The starting design was an 80-residue minibinder, modelled against a DUF2442 domain-containing protein from an unclassified Spirosoma, possibly just one domain of it.

Target: MAALPTFKGVFFQADQVGFELSDGRTILIPLSWSKPLAAATPKQRTSFEITELNVFWDELDEIIGVENLLYGRHLFL

Starting design: SEQREMLQVFDILLRKIEGEEVTEEELEEIRSFLRSEGKEEIYEKLLEFEEFDDMFRYMAYPFGSISIGPNRLKAILEAQ

Folding the sequences together gives this model.
Amino acid sequence: MAALPTFKGVFFQADQVGFELSDGRTILIPLSWSKPLAAATPKQRTSFEITELNVFWDELDEIIGVENLLYGRHLFL
Amino acid sequence: SEQREMLQVFDILLRKIEGEEVTEEELEEIRSFLRSEGKEEIYEKLLEFEEFDDMFRYMAYPFGSISIGPNRLKAILEAQ
């Protein structure tokens, strides 16, 4: 099996957050899927760190992984 | 489930970081989970962290399936 694609970019438009992947795909999800992102200011939303498999918003205590986006797998409680 | 297994692994690691004794069986649960995910190579270093946030970041790096922040995760584990 091929390795997972990695994160290359993150952007915000309207009520959505977009994730650019190394395989050329762009995945858009509603901001409402993450309560911390939905409640955040524009500055907080753009304060992220991109790694290969995860995007971290340390100030918001939020993380989104590439498998969360591709397969809908979440560790939510 | 995979969620429950990963939560148990984080629970054992948190308890160890907080100075609680963990059994050899619990350590094997961590190793066995990592092996089942093809990530056994991170096992030894994962046990060396003294801070939950550092351990969390290291654990999260090879997994694209973790979708809870370390502060909320820690709070959930401590409420158990």
């Amino acid at each position: 099996m091929a390795a997972l694609p990695t994160f290359k970019g993150v952007f915000f438009q309207a009520d959505q957050v977009g994730f650019e992947l190394s395989d050329g795909r762009t995945i858009l999800i509603p901001l409402s899927w993450s309560k911390p992102l939905a409640a955040a200011t524009p500055k907080q939303r753009t304060s992220f760190e991109i790694t290969e498999l995860n995007v971290f918003w340390d100030e918001l205590d939020e993380i989104i992984g590439v498998e969360n986006l591709l397969y809908g797998r979440h560790l939510f409680l | 489930s995979e969620q429950r297994e990963m939560l148990q692994v984080f629970d054992i690691l948190l308890r160890k970081i907080e100075g609680e004794e963990v059994t050899e069986e619990e350590l094997e649960e961590i190793r066995s989970f990592l092996r089942s995910e093809g990530k056994e190579e991170i096992y030894e270093k994962l046990l060396e962290f003294e801070e939950f946030d550092d351990m969390f970041r290291y654990m999260a790096y090879p997994f694209g399936s973790i979708s809870i922040g370390p502060n909320r995760l820690k709070a959930i584990l401590e409420a158990q």

The binder's loop at 63–67 lay along the target, with G64 making backbone hydrogen bonds to target V66, E67 and N68. From helix 4, binder R57 formed salt bridges with target E49 and D58. Helix 1 rested on target H74 and L75, and helix 5 met target D61 and L77. All structures and binding effects here were computed by prediction, and none was measured. Each variant was built on the best design so far, the reference, and compared with it.

R57W/F63I/I66Y was predicted to destabilize the complex severely, and no reliable pose emerged. Tryptophan could not supply R57's salt bridges, and tyrosine added bulk where binder I66 had packed against target I63. Either could have hurt, as could F63I beside the backbone bond to target N54.

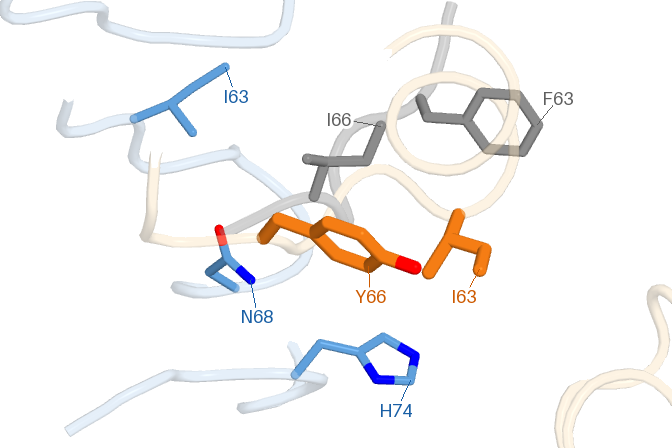
Binder swaps I66Y and F63I near target I63, N68 and H74, with old side chains gray, new ones orange and target residues blue. The close-ups each come from a single predicted structure, whose polar contacts are dashed; the text follows the consensus of the predictions, so the two can differ.

With Y61D/N71I, predicted affinity increased. Binder Y61 had only grazed target E52, L53 and N54, whereas the short, polar aspartate hydrogen-bonded to target T51. Binder I71 kept the asparagine's backbone bond and packing with target D61. Binder I66 and S67 gained contacts with target F76, while binder F56 lost its packing on target I63. Neither swap was tested alone, and both entered the reference.

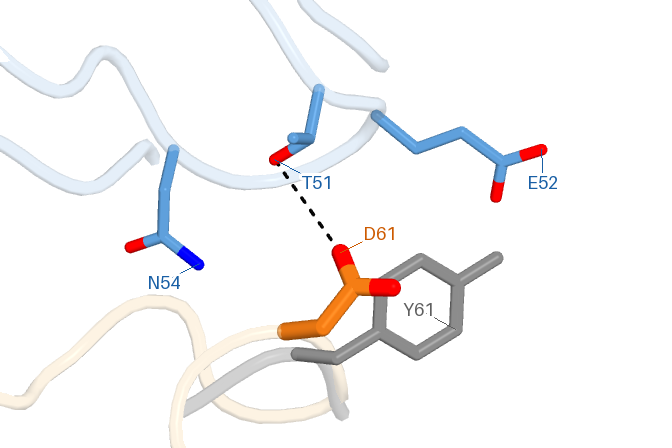
Binder Y61D beside target T51, E52 and N54.

I68A/P70A was predicted to bind far worse and could not be placed with confidence. Binder I68 had packed on target F76, a hydrophobic contact that alanine was probably too small to keep. P70 had hardly touched target D61, but may have stiffened the start of helix 5.

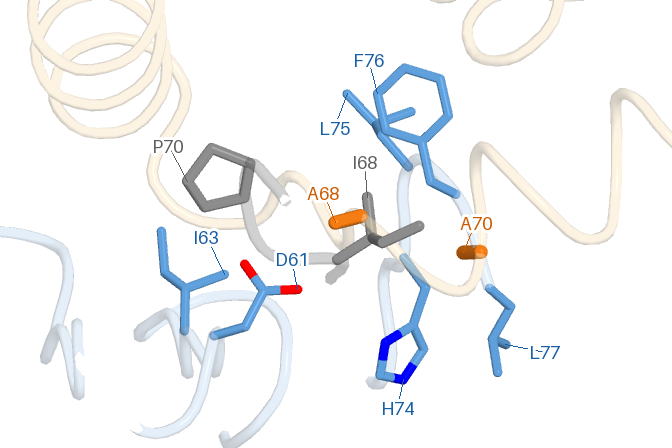
Binder I68A and P70A, overlaid on the reference pose, near target D61, I63 and F76.

Predicted affinity decreased sharply for E2A/S65Q/G69P, whose pose was uncertain. Alanine removed the charge behind binder E2's salt bridge to target R73. Glutamine lengthened a side chain lying against target E67, R73 and L75, and proline restricted the loop backbone at 69. Their effects could not be separated.

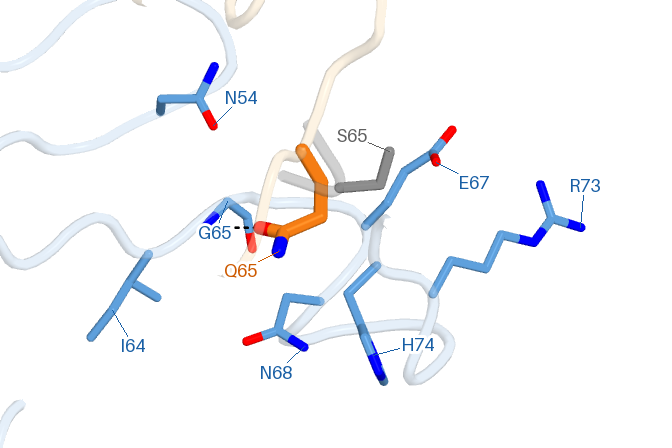
Binder S65Q among target E67, N68, R73 and H74.

E2Q/F56L/R57L was predicted to destabilize the complex greatly. No dependable pose was found, perhaps because two charge pairs went at once: binder E2 with target R73, and binder R57 with target E49 and D58. Binder F56 had only brushed the target's own F56.

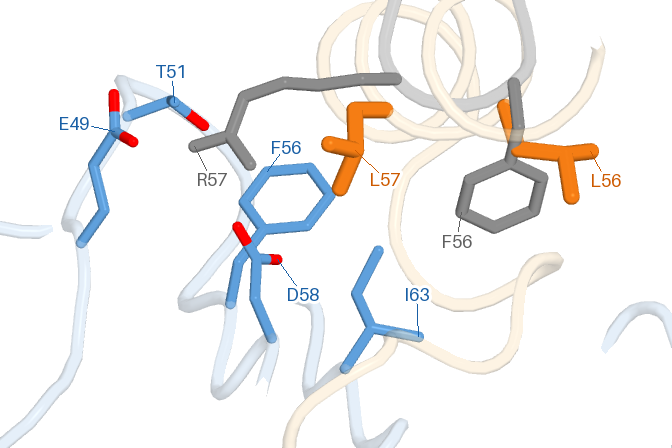
Binder R57L and F56L, overlaid on the reference pose, near target E49, F56 and D58.

F56Y/F63M was predicted to stabilize the complex. Binder Y56 barely reached target I63, and the more flexible M63 kept the phenylalanine's backbone bond to target N54. Binder D61 lost its bond to target T51, and binder F10 and I66 stopped packing on target F76, so the contacts did not explain the gain. This variant became the reference.

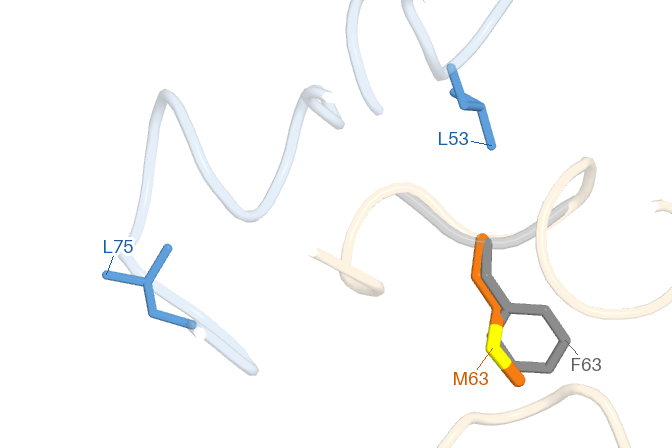
Binder F63M near target L53 and L75.

For E2R/S65N, predicted affinity fell steeply, and the placement was unreliable. Arginine put a positive charge where binder E2 had paired with target R73. Asparagine enlarged S65, which had packed on target E67 and bonded through its backbone to N68 and H74. The role of each swap was unclear.

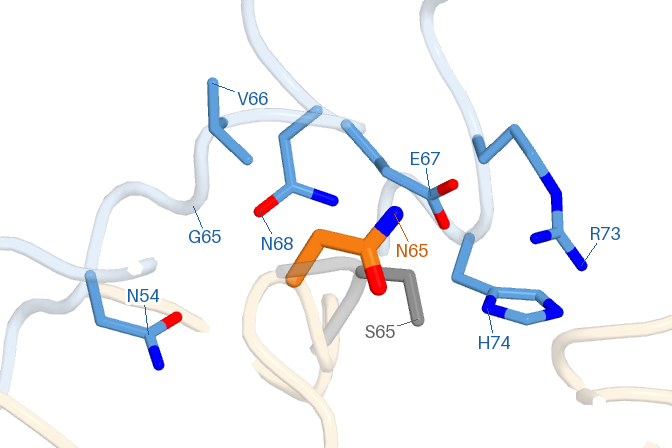
Binder S65N, overlaid on the reference pose, near target E67, N68 and H74.

Q3E/S65G was predicted to bind much worse. Binder E3 still packed on target F76 but no longer on L75. G65 kept the backbone bond to target N68 while losing the contacts with E67 and H74. Its neighbours suffered too: binder M63 lost its bond to target N54, and G64 its bond to N68. A second consecutive glycine may have left the loop too flexible.

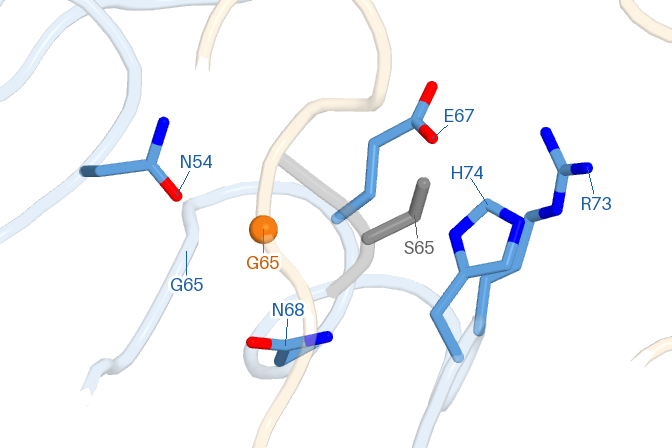
Binder S65G near target N54, E67, N68 and H74.

A large decrease in predicted affinity followed E2D/D61E/G69L, and no pose could be trusted. The acidic swaps preserved charge but altered reach, at binder E2's bridge to target R73 and beside binder D61's backbone bond to target N54. Leucine may also have been hard to accommodate where G69 had skimmed target D61 and I63.

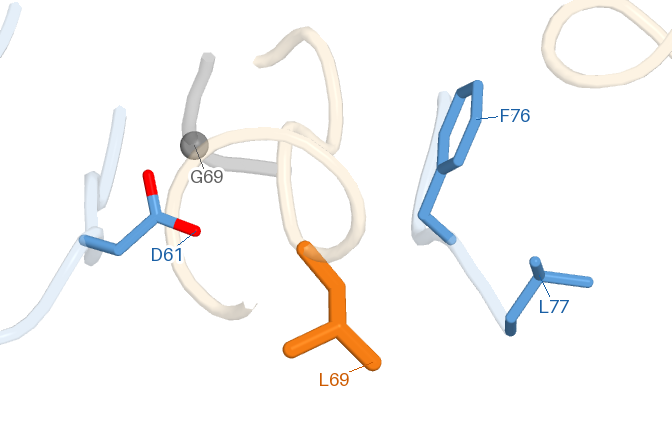
Binder G69L, overlaid on the reference pose, near target D61, F76 and L77.

Q3L/P70Y was predicted to destabilize the complex strongly, with its pose left in doubt. Binder Q3 had packed on target L75 and F76, greasy partners that would ordinarily suit leucine. Tyrosine replaced the compact, rigid P70 near target D61 and might have disturbed the entry to helix 5, though the contacts did not settle this.

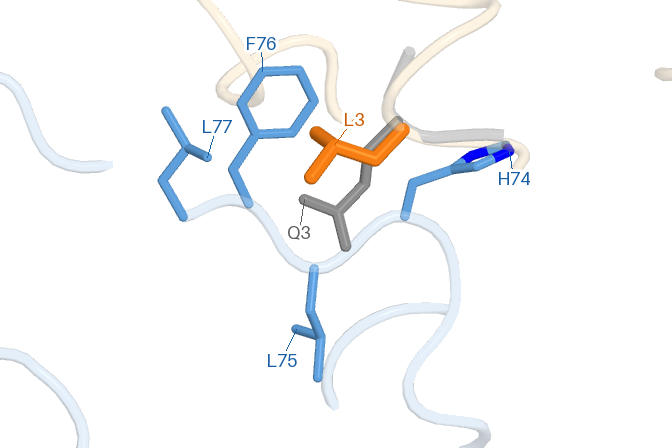
Binder Q3L, overlaid on the reference pose, near target H74, L75 and F76.

S65E/I66A was predicted to bind far worse. Binder E65 formed a salt bridge with target R73 but sat near the like charge of target E67. A66 packed on target I63 and made a backbone bond with target G65. The binder shifted, gaining contacts with target F76 and L77, while binder E2 and E37 lost their bridges to R73 and M63 lost its bond to target N54. The new contacts apparently did not repay those losses.

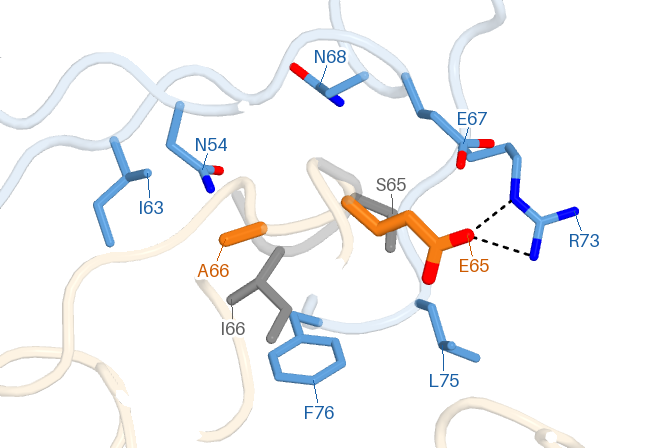
Binder S65E and I66A near target I63, E67, N68 and R73.

With E2D/L7G/I68V, predicted affinity dropped a long way, and no convincing pose remained. Binder L7 and I68 had both packed on target F76, so shrinking them plausibly stripped away its hydrophobic cover. Glycine could also have weakened helix 1, and aspartate shortened binder E2's reach toward target R73.

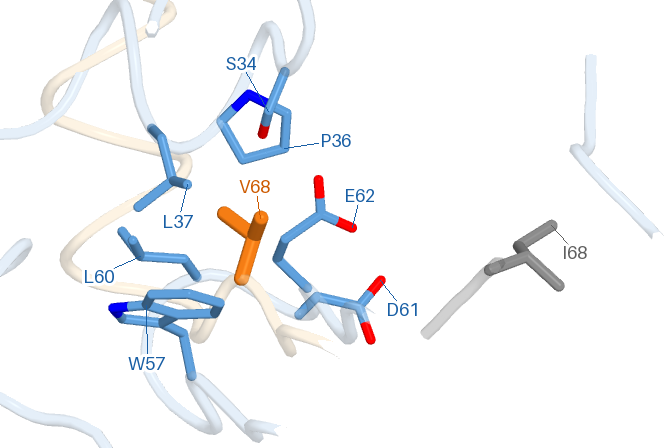
Binder I68V, overlaid on the reference pose, with target W57, L60 and D61.

Y56L/S65K was predicted to destabilize the complex markedly and gave no secure placement. Binder Y56 had made little contact with target I63. Lysine at 65 might have paired with target E67, but its long, positive side chain may instead have crowded the loop or repelled target R73.

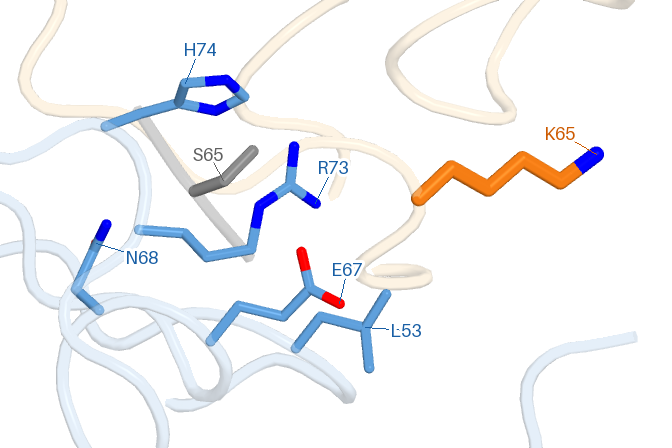
Binder S65K, overlaid on the reference pose, near target E67, N68 and R73.

L7V/E37D/R57K was predicted to bind much worse, without a credible pose. Each swap kept the chemical class but shortened a contacting side chain: binder L7 had packed on target F76, E37 had paired with target R73, and R57 had bridged to target E49 while packing on target F56. Reach may have mattered alongside charge and hydrophobicity.

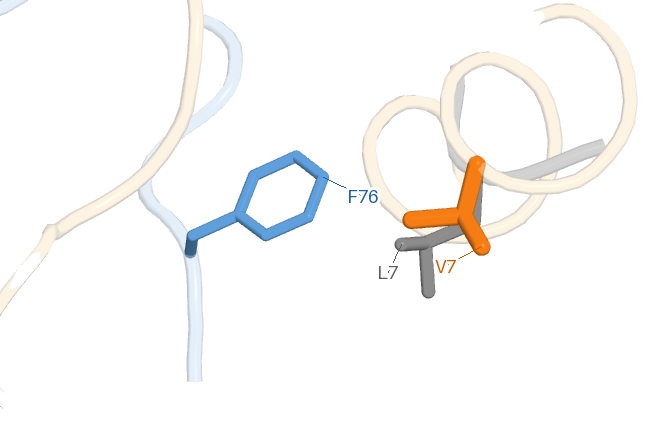
Binder L7V, overlaid on the reference pose, beside target F76.

E2R/P62Q/S65N was predicted to bind better. Binder R2 made no lasting target contact, and binder E37 also lost its bridge to target R73. N65 kept the packing on target E67 and the backbone bond to N68, though not the bond to H74, and binder I66 gained a backbone bond to N68. E2R/S65N had fared far worse on the same reference, so P62Q made the difference in this background. Like the proline, Q62 only grazed target L53, suggesting that a freer backbone at the end of helix 4 helped the loop settle. All three swaps entered the reference.

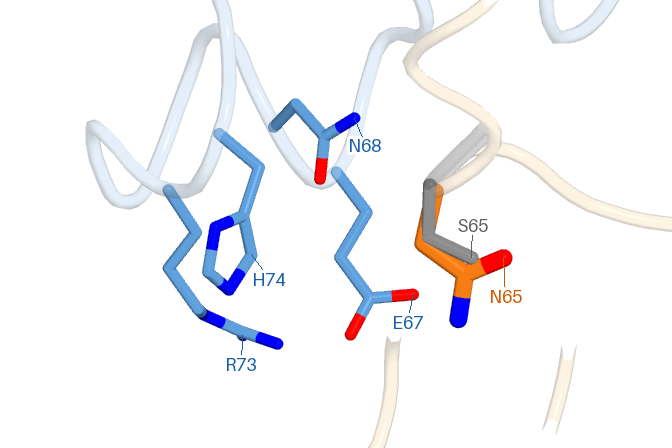
Binder S65N among target E67, N68, R73 and H74.

Predicted affinity decreased greatly with G64Y/S67H. Binder Y64 packed on target L4, L53 and E67 but lost the glycine's backbone bonds to target V66, E67 and N68. H67 only brushed its surroundings, where serine had packed on target H74. Binder N65 lost its hold on target E67 and N68, although helix 1 gained contacts with target L75 and F76. The added bulk probably pushed the loop away from the target backbone.

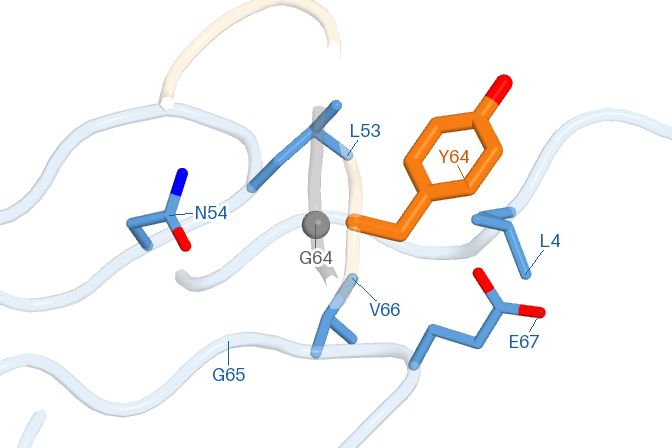
Binder G64Y near target L4, L53, V66 and E67.

G64L/P70V was predicted to destabilize the complex heavily, and its pose was unresolved. Leucine added a side chain where binder G64 had bonded to the backbone of target V66, E67 and N68, again suggesting little room there. Valine's replacement of P70, at the edge of target D61, may have contributed.

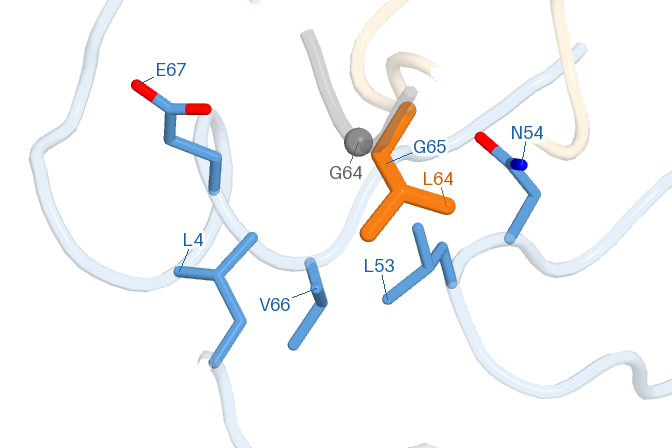
Binder G64L, overlaid on the reference pose, near target V66 and E67.

Q3K/R57K/N65S was predicted to bind far worse and yielded no reliable pose. Binder Q3 had packed on target H74, and N65 on target E67. Serine had served at 65 in earlier references, though with different neighbours. Lysine at 57 kept the charge but lacked arginine's flat guanidinium group, which may have suited target E49 and F56.

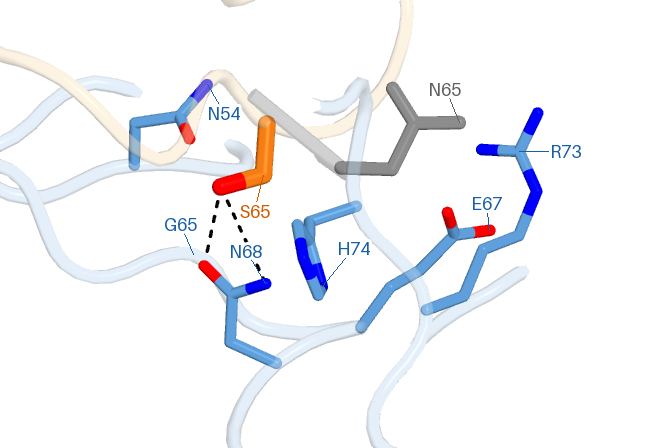
Binder N65S near target E67, N68 and H74.

The best design overall carried E2R/F56Y/Y61D/P62Q/F63M/S65N/N71I. It was predicted to bind far better than the starting design, with a confidently modelled interface.

Final design: SRQREMLQVFDILLRKIEGEEVTEEELEEIRSFLRSEGKEEIYEKLLEFEEFDDMYRYMADQMGNISIGPIRLKAILEAQ

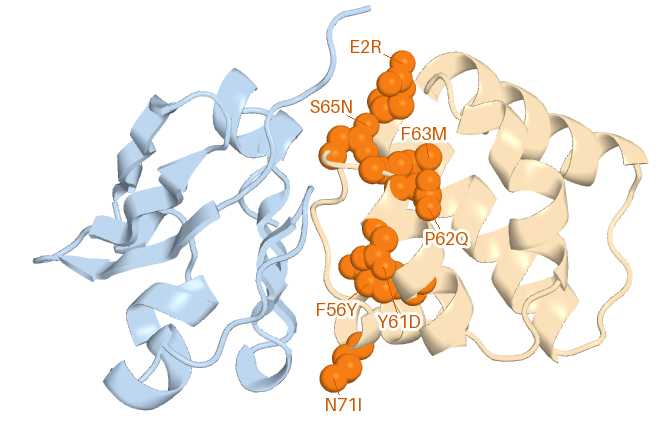
The whole final complex, with the target pale blue, the binder pale orange and side chains that differ from the start as orange spheres.

For this target, the predictions favor a binder loop held close by backbone hydrogen bonds: M63 to target N54, G64 to target V66, E67 and N68, and N65 and I66 to N68. They favor glycine at binder 64 and a small, neutral, polar residue at 65, with asparagine succeeding only alongside P62Q. On the flanks they favor arginine at binder 57 against target E49 and F56, A60 on target F56, I66 on target I63, Q3 and S67 on target H74, and backbone bonds from I71 and R72 to target D61. A salt bridge to target R73 was dispensable.

The predictions argue against bulk at binder 64, glycine or long and charged side chains at 65, replacing R57, G69 or P70, and trimming L7 or I68. Every variant combined swaps, so these cautions are inferences from recurring patterns rather than isolated effects.